# Mutations at the interface between an antibody Fv and FabZ

The starting design was an antibody Fv modelled against FabZ from Bacillota, the 3-hydroxyacyl-ACP dehydratase of bacterial fatty acid synthesis. It sat across the target's N-terminal strand and the helix that follows, and reached a neighbouring helix and loop. All structures, and every judgement of whether a mutation helped, harmed or preserved binding, came from computation rather than measurement.

Target sequence: MSHLRLNLEKIKAIIPHRDPMLLVDEVVDMMPEDSITSRFYVDPDRDIFRGHFPEEPVLPGVYTVEIMAQTSDILILSCERYAGKTPLFIGIDSVKFRWKIKPGDTLEIHSRISYENTDKAIVTCSAEVYNGGVLACEGDVTLAMR

Starting design: VH: QVQLQQSGAELVKPGASVKLSCKASGYDFTDYYIYWVKQRPGQGLEWIGEINTKNGETNFNEKFKSKATLTVDKSSSTAYMQLSSLTSEDSAVYYCTRGAPLAYWGQGTLVTVSA VL: DIQMTQSPASLSVSVGETVTITCRASENVYIYLAWYQQKQGKSPQLLVYAVSQLADGVPSRFSGSGSGTQYSLKINSLQSEDFGSYYCQHDINDRITFGGGTKLEIK

Predicted starting complex, target first:
């Protein structure tokens, strides 16, 4: 089975997200139809840190969920049956925030297909986000491919 | 409208170098890589390499690694390819194209290497 | 190192016929497969990306399909403007290879 790597150029060819809402830098490993590992550098210069929080900048938890969803979207849209479709976020379940993520951190994201309804084009992925080897966030994201 | 405008045809001698240009317009130049493709007369397409226009990092087909040098000038939204130590095998049309996918192509630059 | 074998090398057909061009990869290329058309004296033009997705402005008579190592471009009801050369291309793991091409000629 082939283990794939994708740079940012290739990611942008797969998912429709763009700056400032493109929240994946590279795919370091992907087993098509199965699992993906991506990386994201939390750039200190992002505008969100001016407001969250001015005296203690920290990545909002909802952004971490979006990072998990975009990593999952790359895995899903790399399947021929879903290629070129728009991923719509339809469910977030069992999310736990375990560790703070700060400007300058580099995240490693693991995601795996846990459920798929091919007739309805609905896919659930179980994802984990690591910050310096420490589990920072985990949960399930459910996406509809339209 | 996305456009890639390439420099004009070149007639050069064996052993010389040539620098081809590819001026991009109609989009943010640093958002996409620029790829270079060779096509000899009557032949197919051959990938040379690409350059990340934001940071200048390059990736080459091994066949061209010692032949081609890729650079960018962000202020003019222009990519360059220099071909060195030219031989008759380098006579071809050279395209720049914006990836990925390779949806936008320059018009090509004919390079003729003749003694 | 992935080789792309394209067949046929040339094909002589009449307007209105259906044409299928095939591309075999030496390894699985997943969705990273595209098709290009090149008319005489012109730059290549993207027709299909991600195996089956038509590029903007490409007529619906073109379709791409395939999986694993076998891929096809189909042209239904061939038009006079469709004559020219066709190339498949993979773009996997930072490598790009074009197939050898198929020249589509009027019978």

Numbering runs sequentially along each chain rather than by an antibody scheme, and binder residues carry the prefix VH or VL.

VH met the N-terminal helix, with backbone hydrogen bonds from VH D31 to target K12 and from VH Y33 and VH A100 to target E9. On the same helix, target K10 formed salt bridges with VL D91 and VL D94.

VL covered the rest of the site. VL Y32 lay against a hydrophobic patch of target L4, L6 and I14 and hydrogen-bonded to target S78. VL Y30, VL I92 and VL N93 also gathered around target L4, while VL I31 and CDR-L2 met the stretch from target S78 to G84.

## The N-terminal helix and its flanks

In trial 1, the variant carrying VH Y33→D and VL A50→L was predicted to lose affinity. VH D33 kept the backbone hydrogen bond and contact with target E9, but set a carboxylate beside that glutamate where a neutral ring had been. VL A50 had only grazed target A83, and the leucine did no more than brush target A13 and A83. Charge repulsion was a plausible contributor, although the mutations were not tested apart. The starting design remained the current lead.

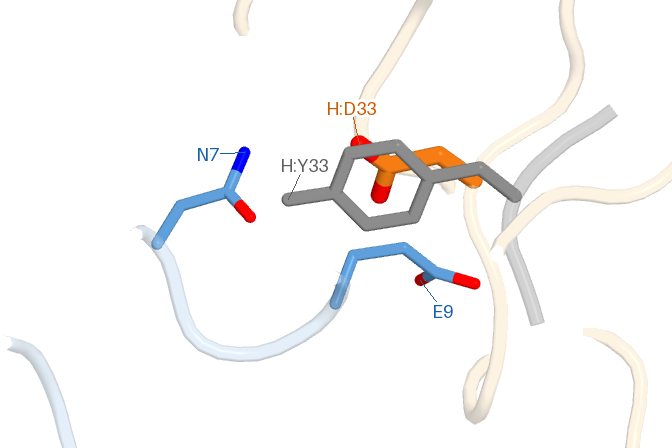
VH Y33→D beside target N7 and E9, with the old side chain in gray, the new one in orange and target residues in blue. Only one of the repeated predictions is pictured each time, with dashes for its possible hydrogen bonds; the discussion ignores those that don't recur across predictions.

Relative to the current lead, VH Y33→T with VL S52→R, in trial 2, greatly weakened the predicted association. The variant could not be placed reliably on the target, so its contacts were unknown. The tyrosine had rested on target E9, and the serine had hydrogen-bonded to target E80. Arginine can pair with glutamate, but may have been too long for a site occupied by serine, and threonine offers far less surface than tyrosine. Either could have been responsible, and neither was kept.

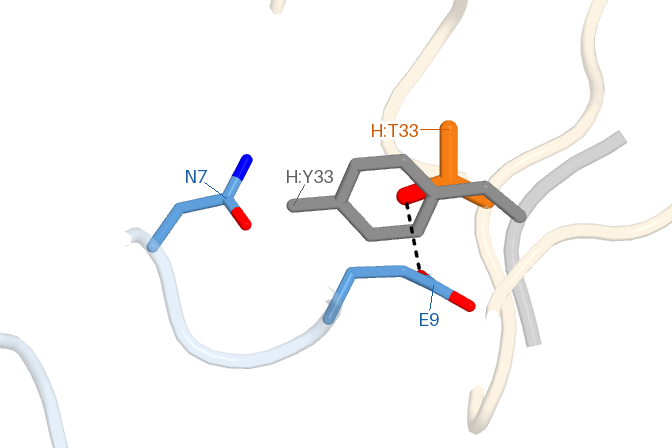
VH Y33→T, shown with target N7 and E9.

For VH P101→F with VL Y30→Q, in trial 3, binding was expected to fall sharply, and again no dependable complex emerged. VH P101 had made only marginal contact with target A13, whereas VL Y30 had hydrogen-bonded to target S2 and covered target S2, L4 and P32. Loss of that aromatic cover was one possible cause, and a bulky ring in place of the CDR-H3 proline was another. The pair was dropped.

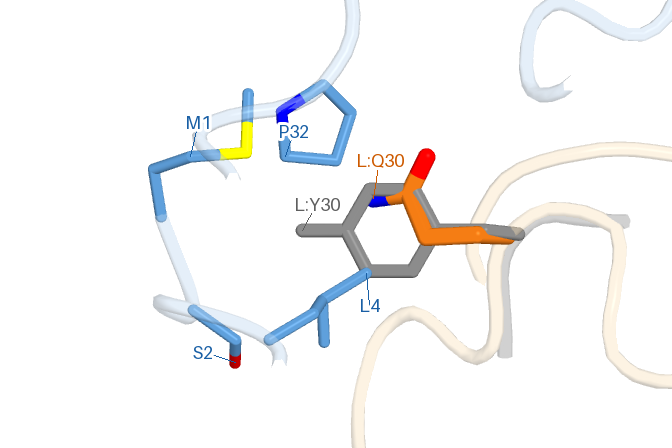
VL Y30→Q among target M1, S2, L4 and P32.

With VH A100→V and VH P101→R, in trial 4, the binder was expected to bind more tightly. The alanine's backbone hydrogen bond and contact with target E9 gave way to valine packing against target K12 and A13. The arginine lay against target A13, which the proline had scarcely reached, and hydrogen-bonded to its backbone. Fuller contact with this part of the helix apparently outweighed the arginine's proximity to the positive charge of target R18. The gain could not be assigned to either mutation alone, and both were carried forward in the current lead.

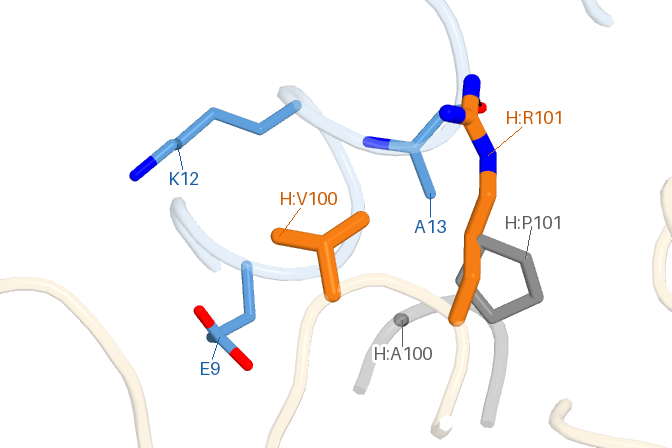
VH A100→V and VH P101→R with target E9, K12 and A13.

## The N-terminal strand and hydrophobic patch

In trial 5, the variant with VH Y33→F and VL Y32→E suffered a large loss of predicted affinity and yielded no trustworthy binding arrangement. The VH mutation removed only a hydroxyl from the ring next to target E9. The VL mutation replaced the ring on target L4, L6 and I14 with a carboxylate. Because burying a charge among aliphatic side chains is costly, the glutamate was the likelier cause, though this was not isolated. Both were discarded.

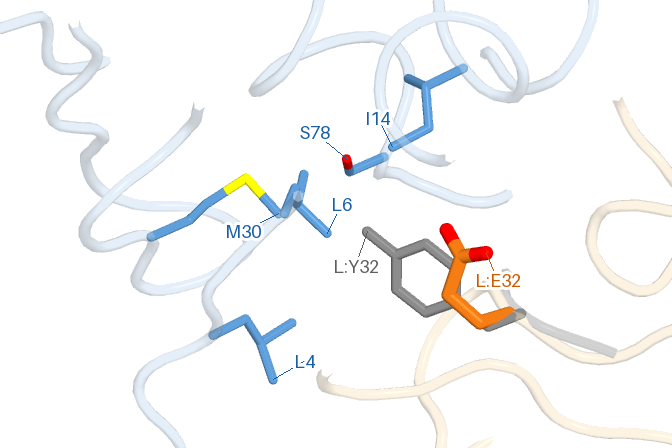
VL Y32→E with target L4, L6, I14, M30 and S78.

Compared with the current lead, VL N93→T, in trial 6, left the modelled association about the same. The asparagine had contacted target L4 and hydrogen-bonded to the backbone of target R5, while the threonine instead made a backbone hydrogen bond to target K10. VL D91 gained a backbone hydrogen bond to that lysine too, but it and VL D94 lost their salt bridges. These exchanges seemed to balance, and the mutation was not adopted.

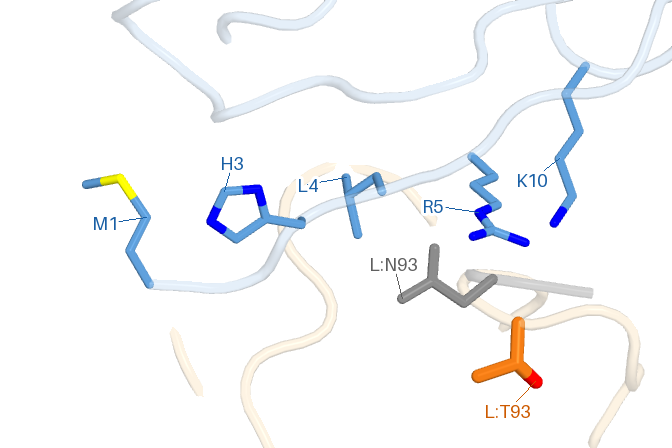
VL N93→T near target L4, R5 and K10.

For VL Y30→W with VL N93→F, in trial 7, binding was expected to hold. In the current lead VL Y30 lay on target L4 and P32, and the tryptophan lay on target S2 and P32. VL F93 kept contact with target L4 but lost the hydrogen bond to target R5. This edge of the site appeared to accommodate larger aromatic groups without net benefit, and the current lead was unchanged.

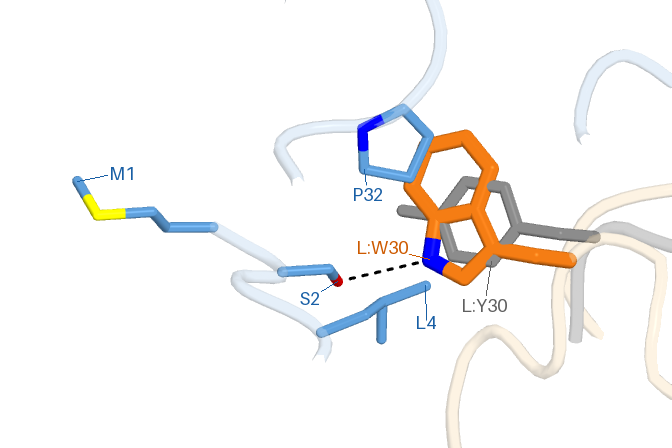
VL Y30→W with target M1, S2, L4 and P32.

## Around the target's helices

With VH Y33→Q and VL I31→T, in trial 8, the binder was expected to bind less tightly. The glutamine preserved contact with target E9 and added a backbone hydrogen bond. VL I31 had nestled against target S78, C79 and E80; the threonine stayed against the latter two and hydrogen-bonded to the backbone of target S78. The salt bridge from VL D94 to target K10 disappeared. The new hydrogen bonds may not have repaid the loss of aromatic and aliphatic surface, and neither mutation was retained.

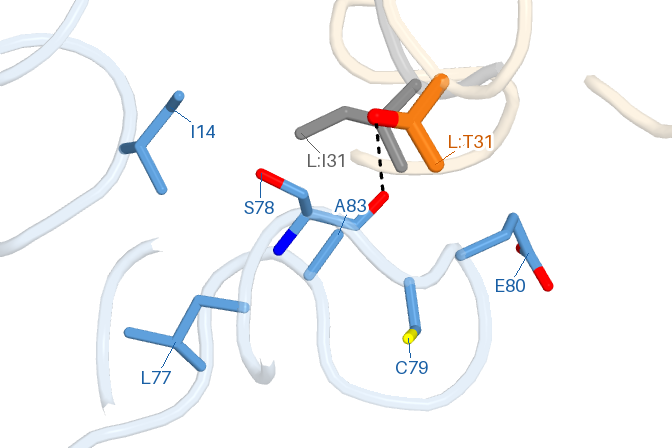
VL I31→T alongside target S78, C79 and E80.

In trial 9, the VH Y33→N variant was predicted to lose affinity. The asparagine still touched target E9, and VL D94 gained a hydrogen bond to target N7, so the contacts alone did not explain the decline. This single mutation did, however, isolate the position. It suggested that the broad tyrosine ring supplied something a small polar group could not, in keeping with the earlier variants containing aspartate, threonine and glutamine. VH Y33 stayed.

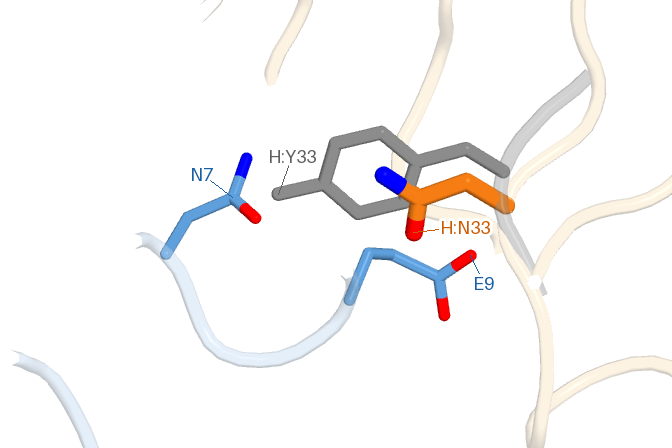
VH Y33→N next to target N7 and E9.

Relative to the current lead, VH V100→I, in trial 10, did not appreciably alter the predicted association. Both β-branched side chains leaned on target K12 and A13, and the extra carbon seemed neither to crowd the helix nor to add useful contact. Valine was retained.

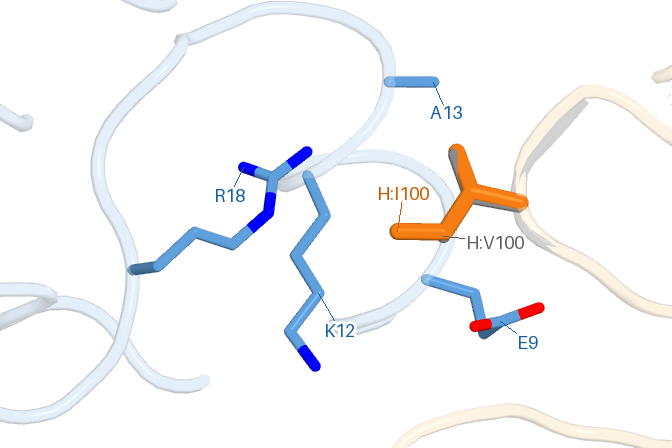
VH V100→I with target E9, K12, A13 and R18.

For VH Y32→G, in trial 11, binding was expected to fall steeply, and the complex could not be modelled with confidence. The tyrosine had only skimmed target E9 and K12, so its direct contacts did not account for so large an effect. The ring may have supported the shape of CDR-H1, which a flexible glycine would do poorly. The mutation was rejected.

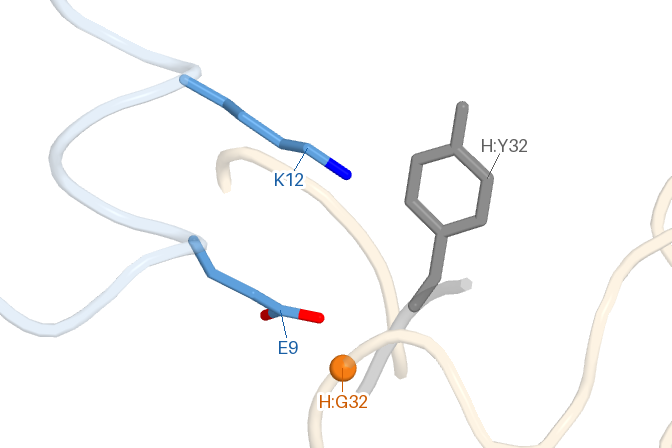
VH Y32→G beside target E9 and K12.

With VH Y32→R, in trial 12, the binder was expected to bind less tightly. In place of the tyrosine's light contacts, the arginine brought a positive charge close to target K12 and R18. The loss was smaller than with glycine, which would fit a long side chain preserving some structural support while incurring repulsion. The current lead kept its tyrosine.

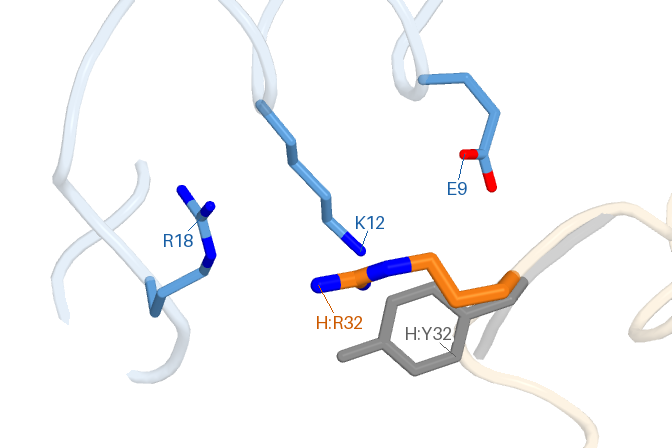
VH Y32→R with target E9, K12 and R18.

## The surface beneath CDR-L1

In trial 13, the VL Y32→F variant was predicted to gain affinity. The phenylalanine covered target L4, L6 and I14, as the tyrosine had. The starting design's hydrogen bond from this position to target S78 was already absent in the current lead, so the mutation probably removed a hydroxyl with little to do in nonpolar surroundings. That reading also fitted the glutamate variant of trial 5. The gain came despite loss of the salt bridge between VL D94 and target K10, and this variant became the current lead.

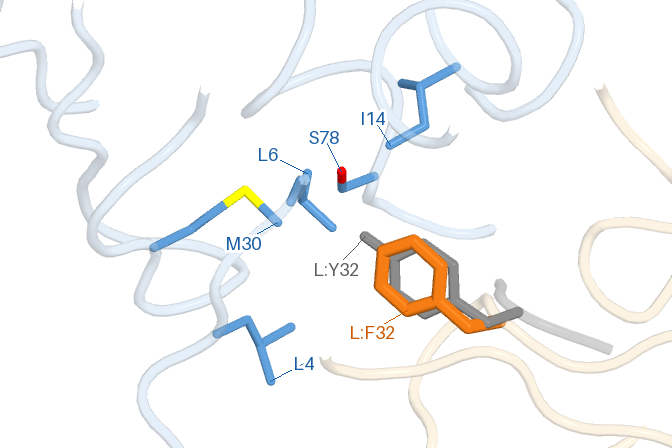
VL Y32→F among target L4, L6, I14, M30 and S78.

Against the current lead, VL F32→Y with VL N93→Y, in trial 14, weakened the computed association. The restored VL Y32 met the same hydrophobic patch, and VL Y93 exchanged the hydrogen bond to the target R5 backbone for contact with target L4. Elsewhere, VH Y33 gained a backbone hydrogen bond to target E9, and VL I31 lost contact with target C79. Given trial 13, the returning hydroxyl likely explained at least part of the decline, leaving the role of VL Y93 uncertain. Neither mutation was kept.

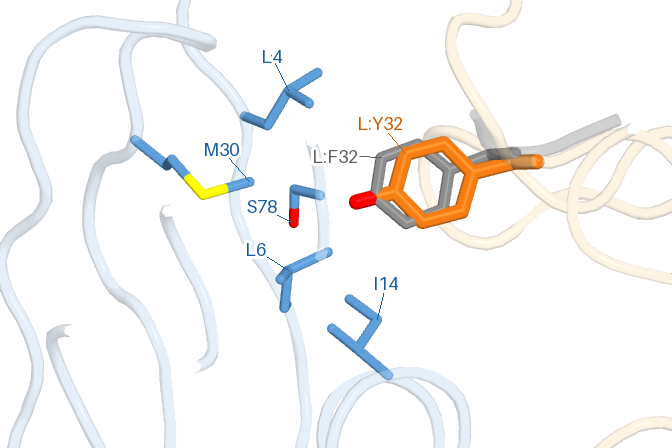
VL F32→Y with target L4, L6, I14, M30 and S78.

For VL I31→L, in trial 15, binding was expected to fall. Leucine reached the same target residues as isoleucine, S78, C79 and E80, but VL V51 lost its contact with target E80 and VL Q53 its contact with target A83. Because the two side chains are isomers, the result pointed to shape: moving the branch point may have disturbed the seating of the adjacent CDR-L2. Isoleucine was retained.

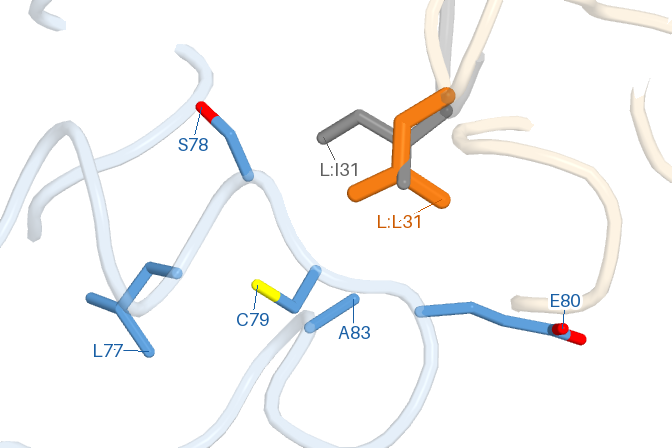
VL I31→L with target L77, S78, C79, E80 and A83.

## The interface as a whole

The best design was that of trial 13, carrying VH A100→V, VH P101→R and VL Y32→F. It was predicted to bind far better than the starting design, and its interface was modelled with confidence.

Final design: VH: QVQLQQSGAELVKPGASVKLSCKASGYDFTDYYIYWVKQRPGQGLEWIGEINTKNGETNFNEKFKSKATLTVDKSSSTAYMQLSSLTSEDSAVYYCTRGVRLAYWGQGTLVTVSA VL: DIQMTQSPASLSVSVGETVTITCRASENVYIFLAWYQQKQGKSPQLLVYAVSQLADGVPSRFSGSGSGTQYSLKINSLQSEDFGSYYCQHDINDRITFGGGTKLEIK

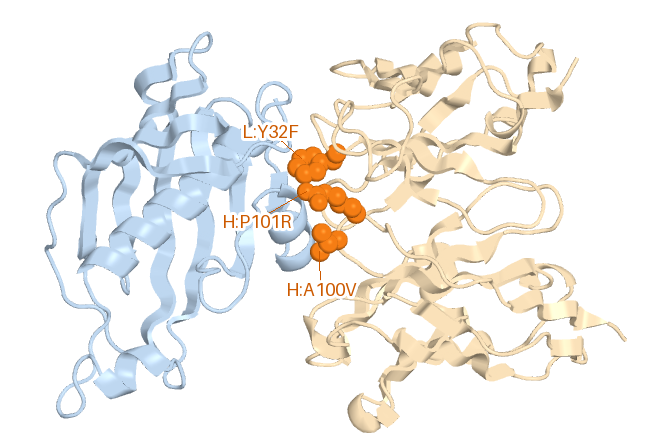
The whole final complex, with the target in pale blue, the binder in pale orange and side chains that differ from the start as orange spheres.

On the VL side, the predictions favored a nonpolar aromatic ring at VL 32 over target L4, L6 and I14, and isoleucine at VL 31 against target S78 to E80. Beside them, VL V51, VL S52 and VL Q53 held the loop from target E80 to G84. VL Y30, VL I92 and VL N93 lined the target's N-terminal segment, where VL 30 and VL 93 tolerated some substitutions without gain.

On the VH side, they favored a β-branched hydrophobic residue at VH 100 together with arginine at VH 101, engaging target K12 and A13. Tyrosine remained the preferred residue at VH 32 and VH 33, flanked by hydrogen bonds from the VH D31 backbone to target K12 and from VH Y35 to target E9.

The predictions argued against placing charge on the hydrophobic patch, an acid beside target E9 or a base at VH 32, and against exchanging the CDR-H1 rings for small or polar side chains. Salt bridges to target K10 appeared dispensable. Overall, the modelled site favored well-fitted nonpolar contact supported by hydrogen bonds to the target's backbone.